User: How does this starting nanobody sit on its target, an anti-sigma factor antagonist from Saccharothrix?

Target: MAEQPDVERALSLETTETDGVVVVAVVGEVDMATSPPVRAEVSRRLDARPAALVLDLRRVVFFGTTGISMLVEAEHHARRLGVPLGIAANQACVLRPLAATEVDTLLTVRPDPAAAIEAVLPESQ

Starting design: EVQLAESGGGLVEPGGSLRLSCAASGRTSSLALMGWGRQAPGKQRELVATILDDDQELYVDSVKGRFTISRDNAKNTVYLQMNSLKPEDTAVYYCNAFPESWGGGGEVSWGQGTQVTVSS

Structure prediction before any mutation:
């Protein structure tokens, strides 16, 4: 009997791509135990050099020091590759740690993925 | 509960360098982030650089490539090496620190500031 599915209840990922923009949606709790698959997925998608990557955190229900470290790592990786990175979040459990540390002033944080995409991509018109 | 003391500010010519230091004292175990902000006259304070307890660094775009943040955990001290200084870098520079137990309730502590003036 395989002992597989215990971790998928704490966090899951849903990745989509539209017009070269990758959106990685994170669902659940972000902590030291759950962040490695998020970091790996973000790294893998960035290495493919999409037009932009958005981390959609709107369904995250726990976020703290590990979450901030994860975002900073993604930002560094994205900048090394010239890939714009946006962050979508609208709930207190994500926004409060970012605002309290003021790290949100050094990242691109918007309420939803469409707004994050607009902020990091040049307008075509 | 955490006290921050900045030093190293001064008057410098454009193109010059300064190194700021900030020593943390008090309840300094488990500081998750330390960093630097600045406030020019008549402007709001802006975060300039931050360093996490895993040594990752993040900078505002206007200082990238010119400023380097570093941290000596044994001394609970954060540094800001400022190179290629410009008149627009003139400001009071404030150190900050954020304790690890911030699961939504913590606040950033700020120091009293040190003046940096870049002028001919």

Reply: It lies across a mostly helical surface. With each chain numbered sequentially, CDR2 covers target I68, S69, V72, E73 and H76, while CDR3 meets target P97, A100 and T101. Framework L47 and V60 rest against target L106, and framework R45 forms a salt bridge with target E102. All structures and binding effects here are computed, and none has been tested experimentally.

User: What does the first trial, L52P, do?

Reply: Binder L52, in CDR2, touches target I68, S69 and V72. Proline ranks far worse and yields no reliable pose, so the start remains the reference, the best design so far. Proline probably sacrifices hydrophobic contact and may distort the loop.

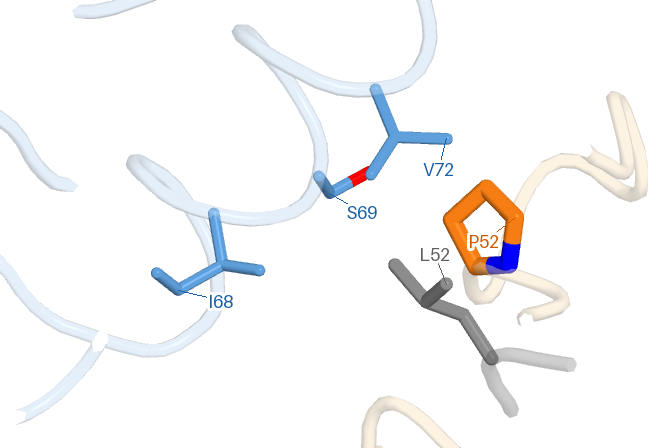
L52P, with the old side chain gray, the new one orange and target I68, S69 and V72 blue. In every panel, a dashed line is a polar contact in that particular model; the description keeps to bonds found in a majority of the models.

User: What about L31F?

Reply: Binder L31, in CDR1, has no consistent target contact. The mutation is computed to be strongly favorable and enters the reference. F31 makes no consistent contact either, so the effect is presumably indirect. Binder L47, L52 and Q56 gain contacts with target V103, E73 and H76 respectively, while hydrogen bonds to target S69 are lost.

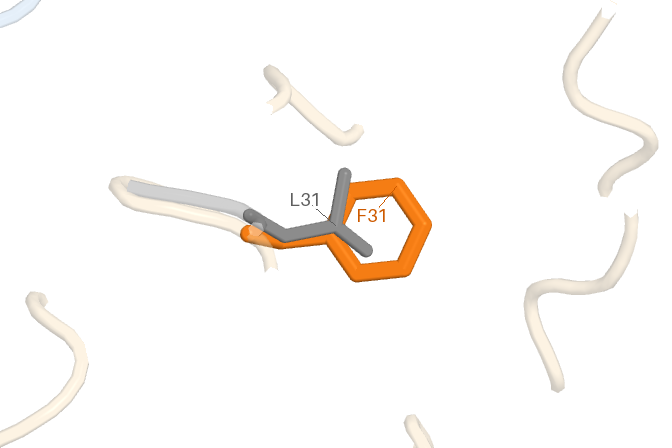
L31F, with the old binder overlaid on the new pose and no target residue close enough to draw.

User: And V108W?

Reply: Binder V108, in CDR3, lies against target A100 and T101. Tryptophan ranks far worse than the reference. No dependable pose emerges, perhaps because the large ring cannot fit where valine does.

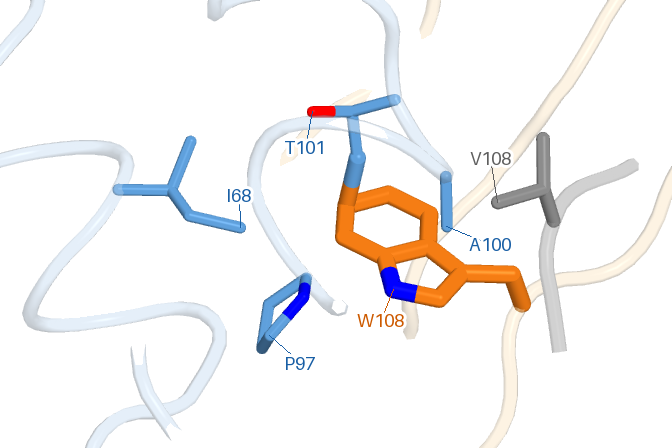
V108W beside target I68, P97, A100 and T101.

User: How does T50M+N96L fare?

Reply: Binder T50, in CDR2, grazes target V72 and L106, and binder N96, in CDR3, just reaches target T101. The pair is computed to be strongly unfavorable, leaving the placement uncertain. Crowding or lost polar groups could be responsible, but neither mutation is isolated.

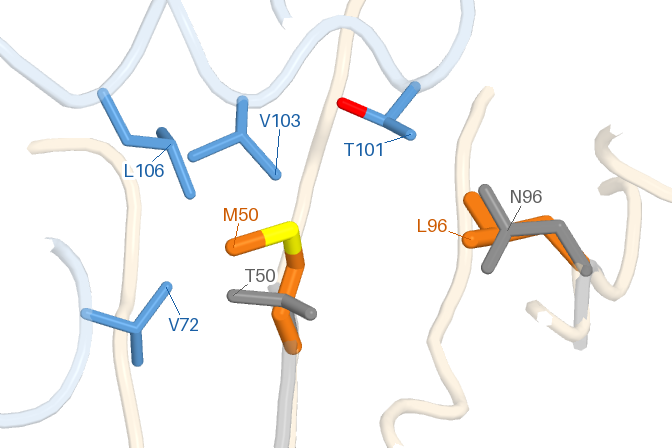
T50M+N96L overlaid on the earlier pose, with target V72, T101, V103 and L106.

User: What happens with E57P?

Reply: The backbone of binder E57, in CDR2, hydrogen-bonds to target H76. Proline ranks better and joins L31F in the reference. P57 only brushes H76 in this model, but binder E100 gains contact with target M32 and a hydrogen bond to target T66. A stiffer backbone may help seat the nanobody.

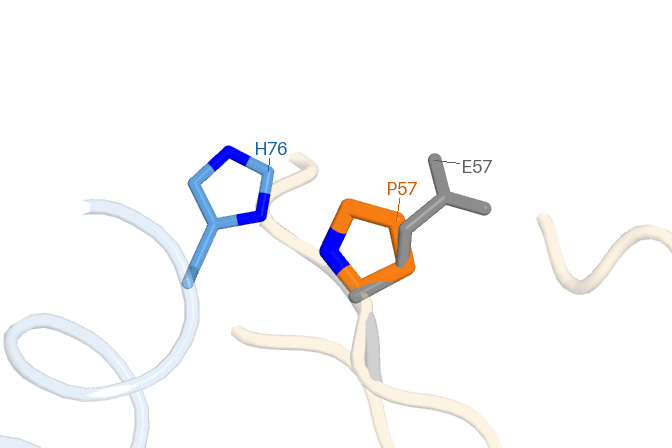
E57P beside target H76.

User: And T50I+L58F?

Reply: Binder T50 now rests on target V72 and L106, while its CDR2 neighbor L58 nestles among target V72, E75, H76, R79 and L106. This trial ranks far worse. F58 keeps those partners, but I50 loses L106, and binder Y59 loses its backbone hydrogen bond to target R79. The added bulk may crowd the patch, though neither mutation can be blamed alone.

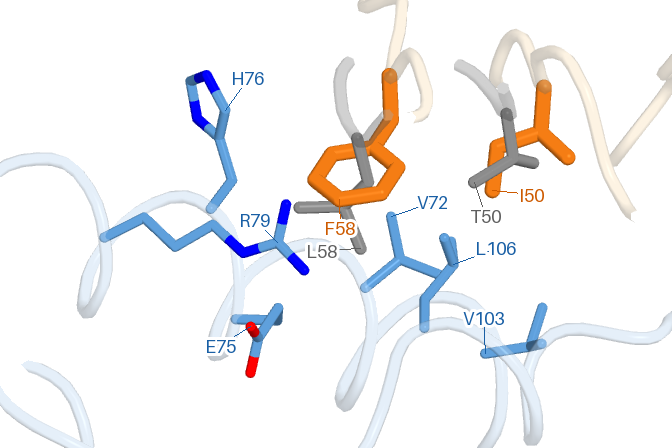
T50I+L58F among target V72, E75, H76, R79, V103 and L106.

User: What does E100D do?

Reply: Binder E100, in CDR3, touches target M32 and hydrogen-bonds to target T66. Shortening it is computed to be strongly unfavorable. D100 holds no lasting contact, and binder P99 and W102 also lose interactions. Since the charge is unchanged, reach is probably what matters.

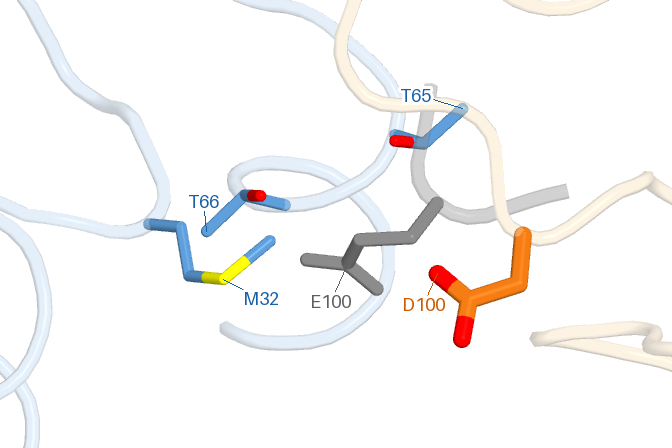
E100D near target M32, T65 and T66.

User: How about L52F?

Reply: In the current reference, binder L52 lies against target S69, V72 and E73. Phenylalanine ranks far worse and gives no trustworthy pose. Its rigid ring may be too bulky against this helix.

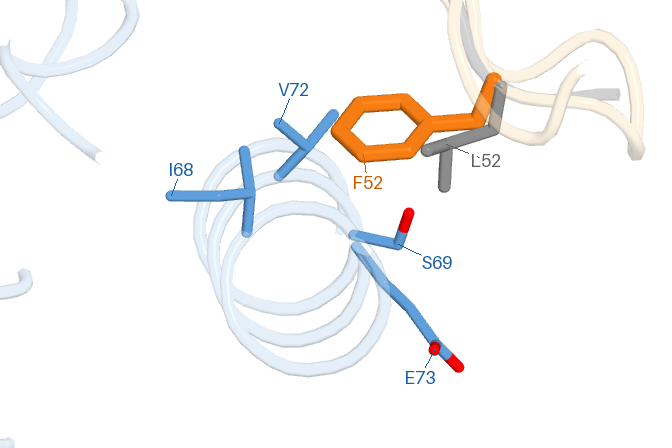
L52F overlaid on the earlier pose, with target I68, S69, V72 and E73.

User: And L58Y?

Reply: Binder L58 contacts target V72, E75, H76, R79 and L106. With tyrosine, the design ranks far worse. Y58 retains only V72 and H76, and the hydrogen bond from binder Y59 to target R79 disappears. The longer, polar-tipped ring probably cannot settle into leucine's space.

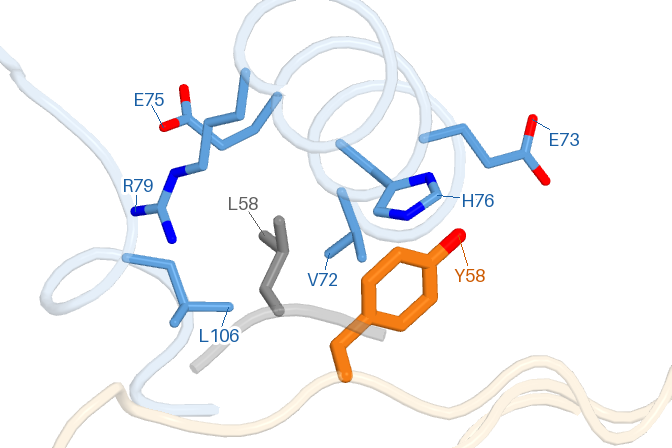
L58Y among target V72, E73, E75, H76, R79 and L106.

User: What comes of L52Y?

Reply: This replaces the binder leucine touching target S69, V72 and E73. It is computed to be strongly unfavorable, with no convincing placement. Together with proline and phenylalanine, it suggests that the site suits a flexible aliphatic side chain of moderate size.

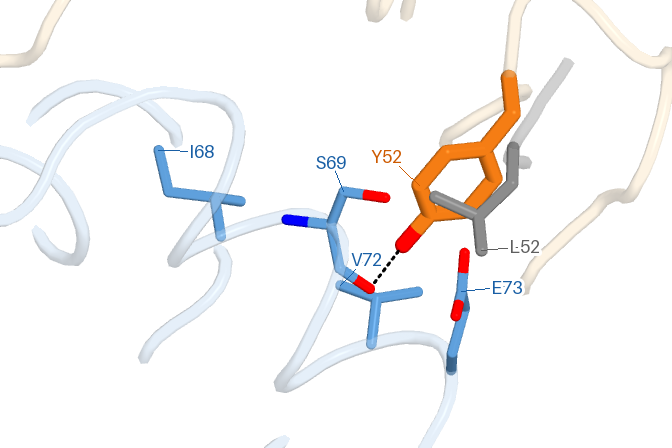
L52Y beside target I68, S69, V72 and E73.

User: What about L58A?

Reply: Binder L58 fills the space between target V72, E75, H76, R79 and L106. Alanine ranks far worse, and the complex cannot be modeled reliably. A lone methyl group probably leaves that space underfilled.

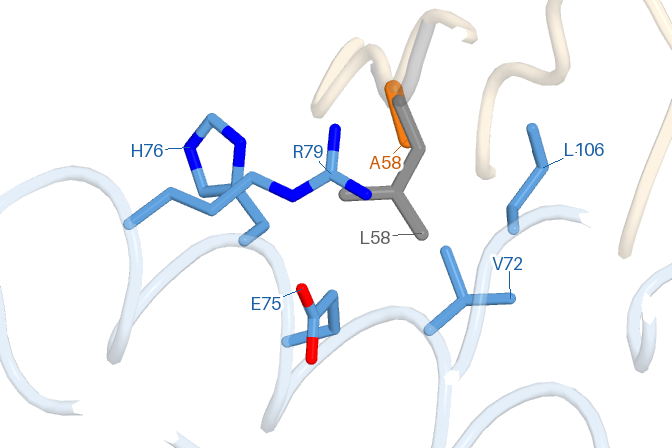
L58A overlaid on the earlier pose, with target V72, E75, H76, R79 and L106.

User: And L58M?

Reply: The same leucine, spanning target V72 to R79 and reaching L106, becomes an unbranched residue of similar size. The result ranks worse, though less severely than alanine or tyrosine. M58 keeps leucine's partners, but binder L47, T50 and Y59 lose contacts with target V103, V72 and R79 respectively. Shape therefore seems to matter alongside size.

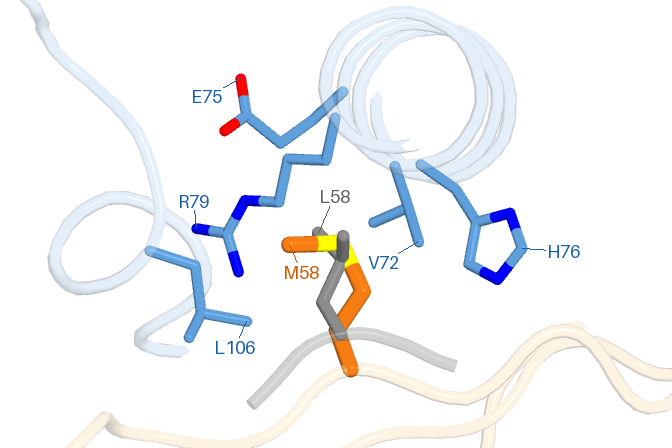
L58M among target V72, E75, H76, R79 and L106.

User: How does Q56V+F98H fare?

Reply: Binder Q56, in CDR2, touches target H76, and binder F98, in CDR3, touches target T101. The pair is computed to be favorable and is carried into the reference. Both new residues keep those partners, and binder D54 comes near the like-charged target E73. The contacts do not explain the gain, and neither mutation can take sole credit.

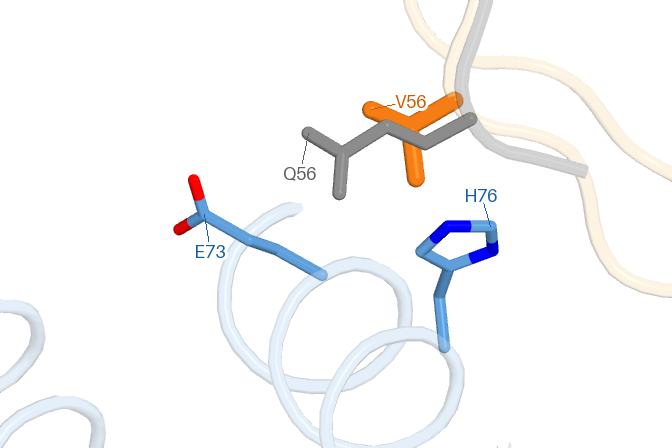
Q56V beside target E73 and H76.

User: What does H98Y do?

Reply: Binder H98 rests on target T101. Tyrosine ranks about the same, so the reference keeps histidine. Y98 also reaches target T65, but binder R45, L47 and T50 lose some packing, so gains and losses may cancel.

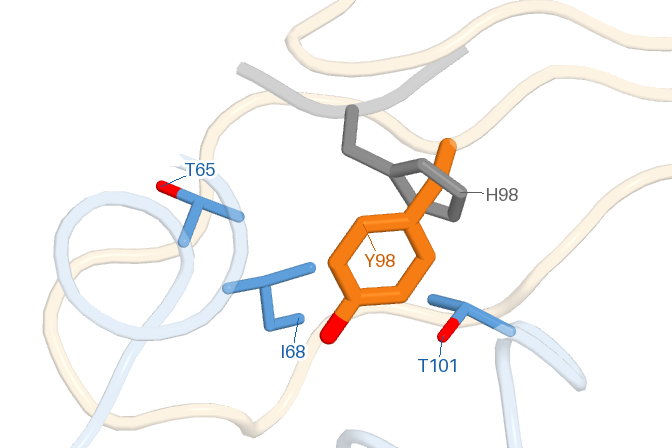
H98Y near target T65, I68 and T101.

User: And G104I?

Reply: Binder G104, in CDR3, skims target F63, G64 and P97. Isoleucine ranks worse. It only grazes F63 and P97, while binder P99 loses its backbone hydrogen bond to target T65. The loop may depend on glycine's flexibility.

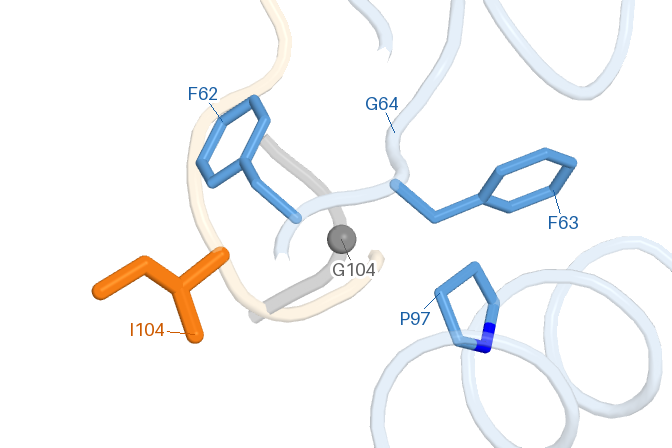
G104I near target F62, F63, G64 and P97.

User: What happens with P99I?

Reply: Binder P99, in CDR3, hydrogen-bonds through its backbone to target T65. The mutation is computed to be roughly neutral and is not kept. I99 has no persistent contact, but new packing, including binder H98 against target T65, may compensate.

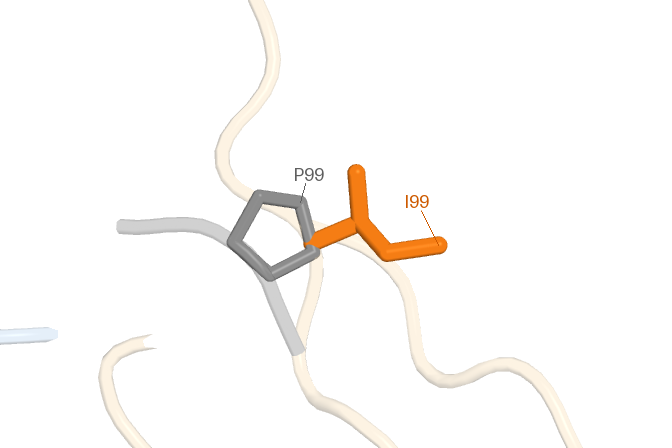
P99I, with the old binder overlaid on the new pose and no target residue close enough to draw.

User: How about A32Y?

Reply: Binder A32, in CDR1, lightly touches target T65 and S69. Tyrosine ranks far worse. Y32 presses against T65, while binder L47, T50 and V60 lose contact with target V103, V72 and L106 respectively. The ring may tilt the nanobody away from that hydrophobic patch.

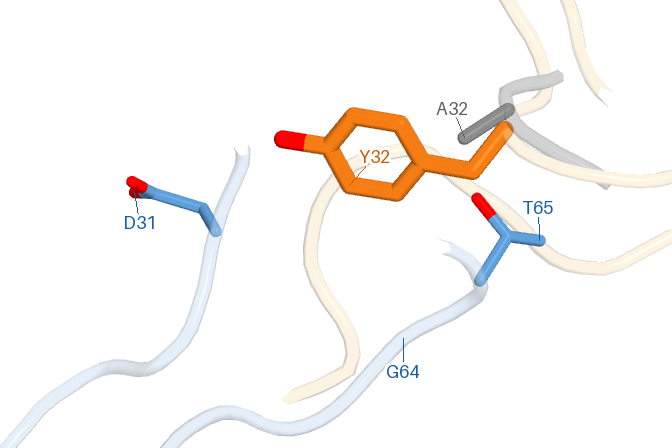
A32Y, with the old binder overlaid on the new pose, near target D31, G64 and T65.

User: Which design is best overall?

Reply: It carries L31F+Q56V+E57P+F98H, ranks far better than the start and has a confidently predicted interface.

Final design: EVQLAESGGGLVEPGGSLRLSCAASGRTSSFALMGWGRQAPGKQRELVATILDDDVPLYVDSVKGRFTISRDNAKNTVYLQMNSLKPEDTAVYYCNAHPESWGGGGEVSWGQGTQVTVSS

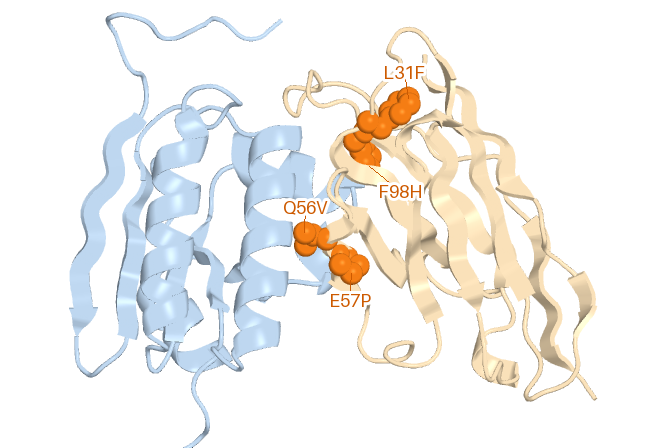
The final complex, with the target pale blue, the binder pale orange and the side chains of L31F+Q56V+E57P+F98H as orange spheres.

User: What does this target want from a binder?

Reply: The predictions favor closely fitted, mostly aliphatic side chains over target V72, V103 and L106, supplied by binder L47, T50, L52, L58 and V60. Leucine outranks every alternative tried at 52 and 58. Around this core, binder E100 appears to need its full length to reach target T66, binder R45 pairs with target E102, and binder W102 covers target T65, P97 and T101. In the final model, the backbones of binder P57 and Y59 hydrogen-bond to target H76 and R79.

The predictions also favor binder F31 and P57, probably indirectly, and V56 together with H98, although tyrosine serves about equally at 98. They argue against rings at 52 and 58, alanine at 58, large aromatics at 32 and 108, and isoleucine in place of G104. Enlarging position 50 also looks risky, though it appears only in paired mutations.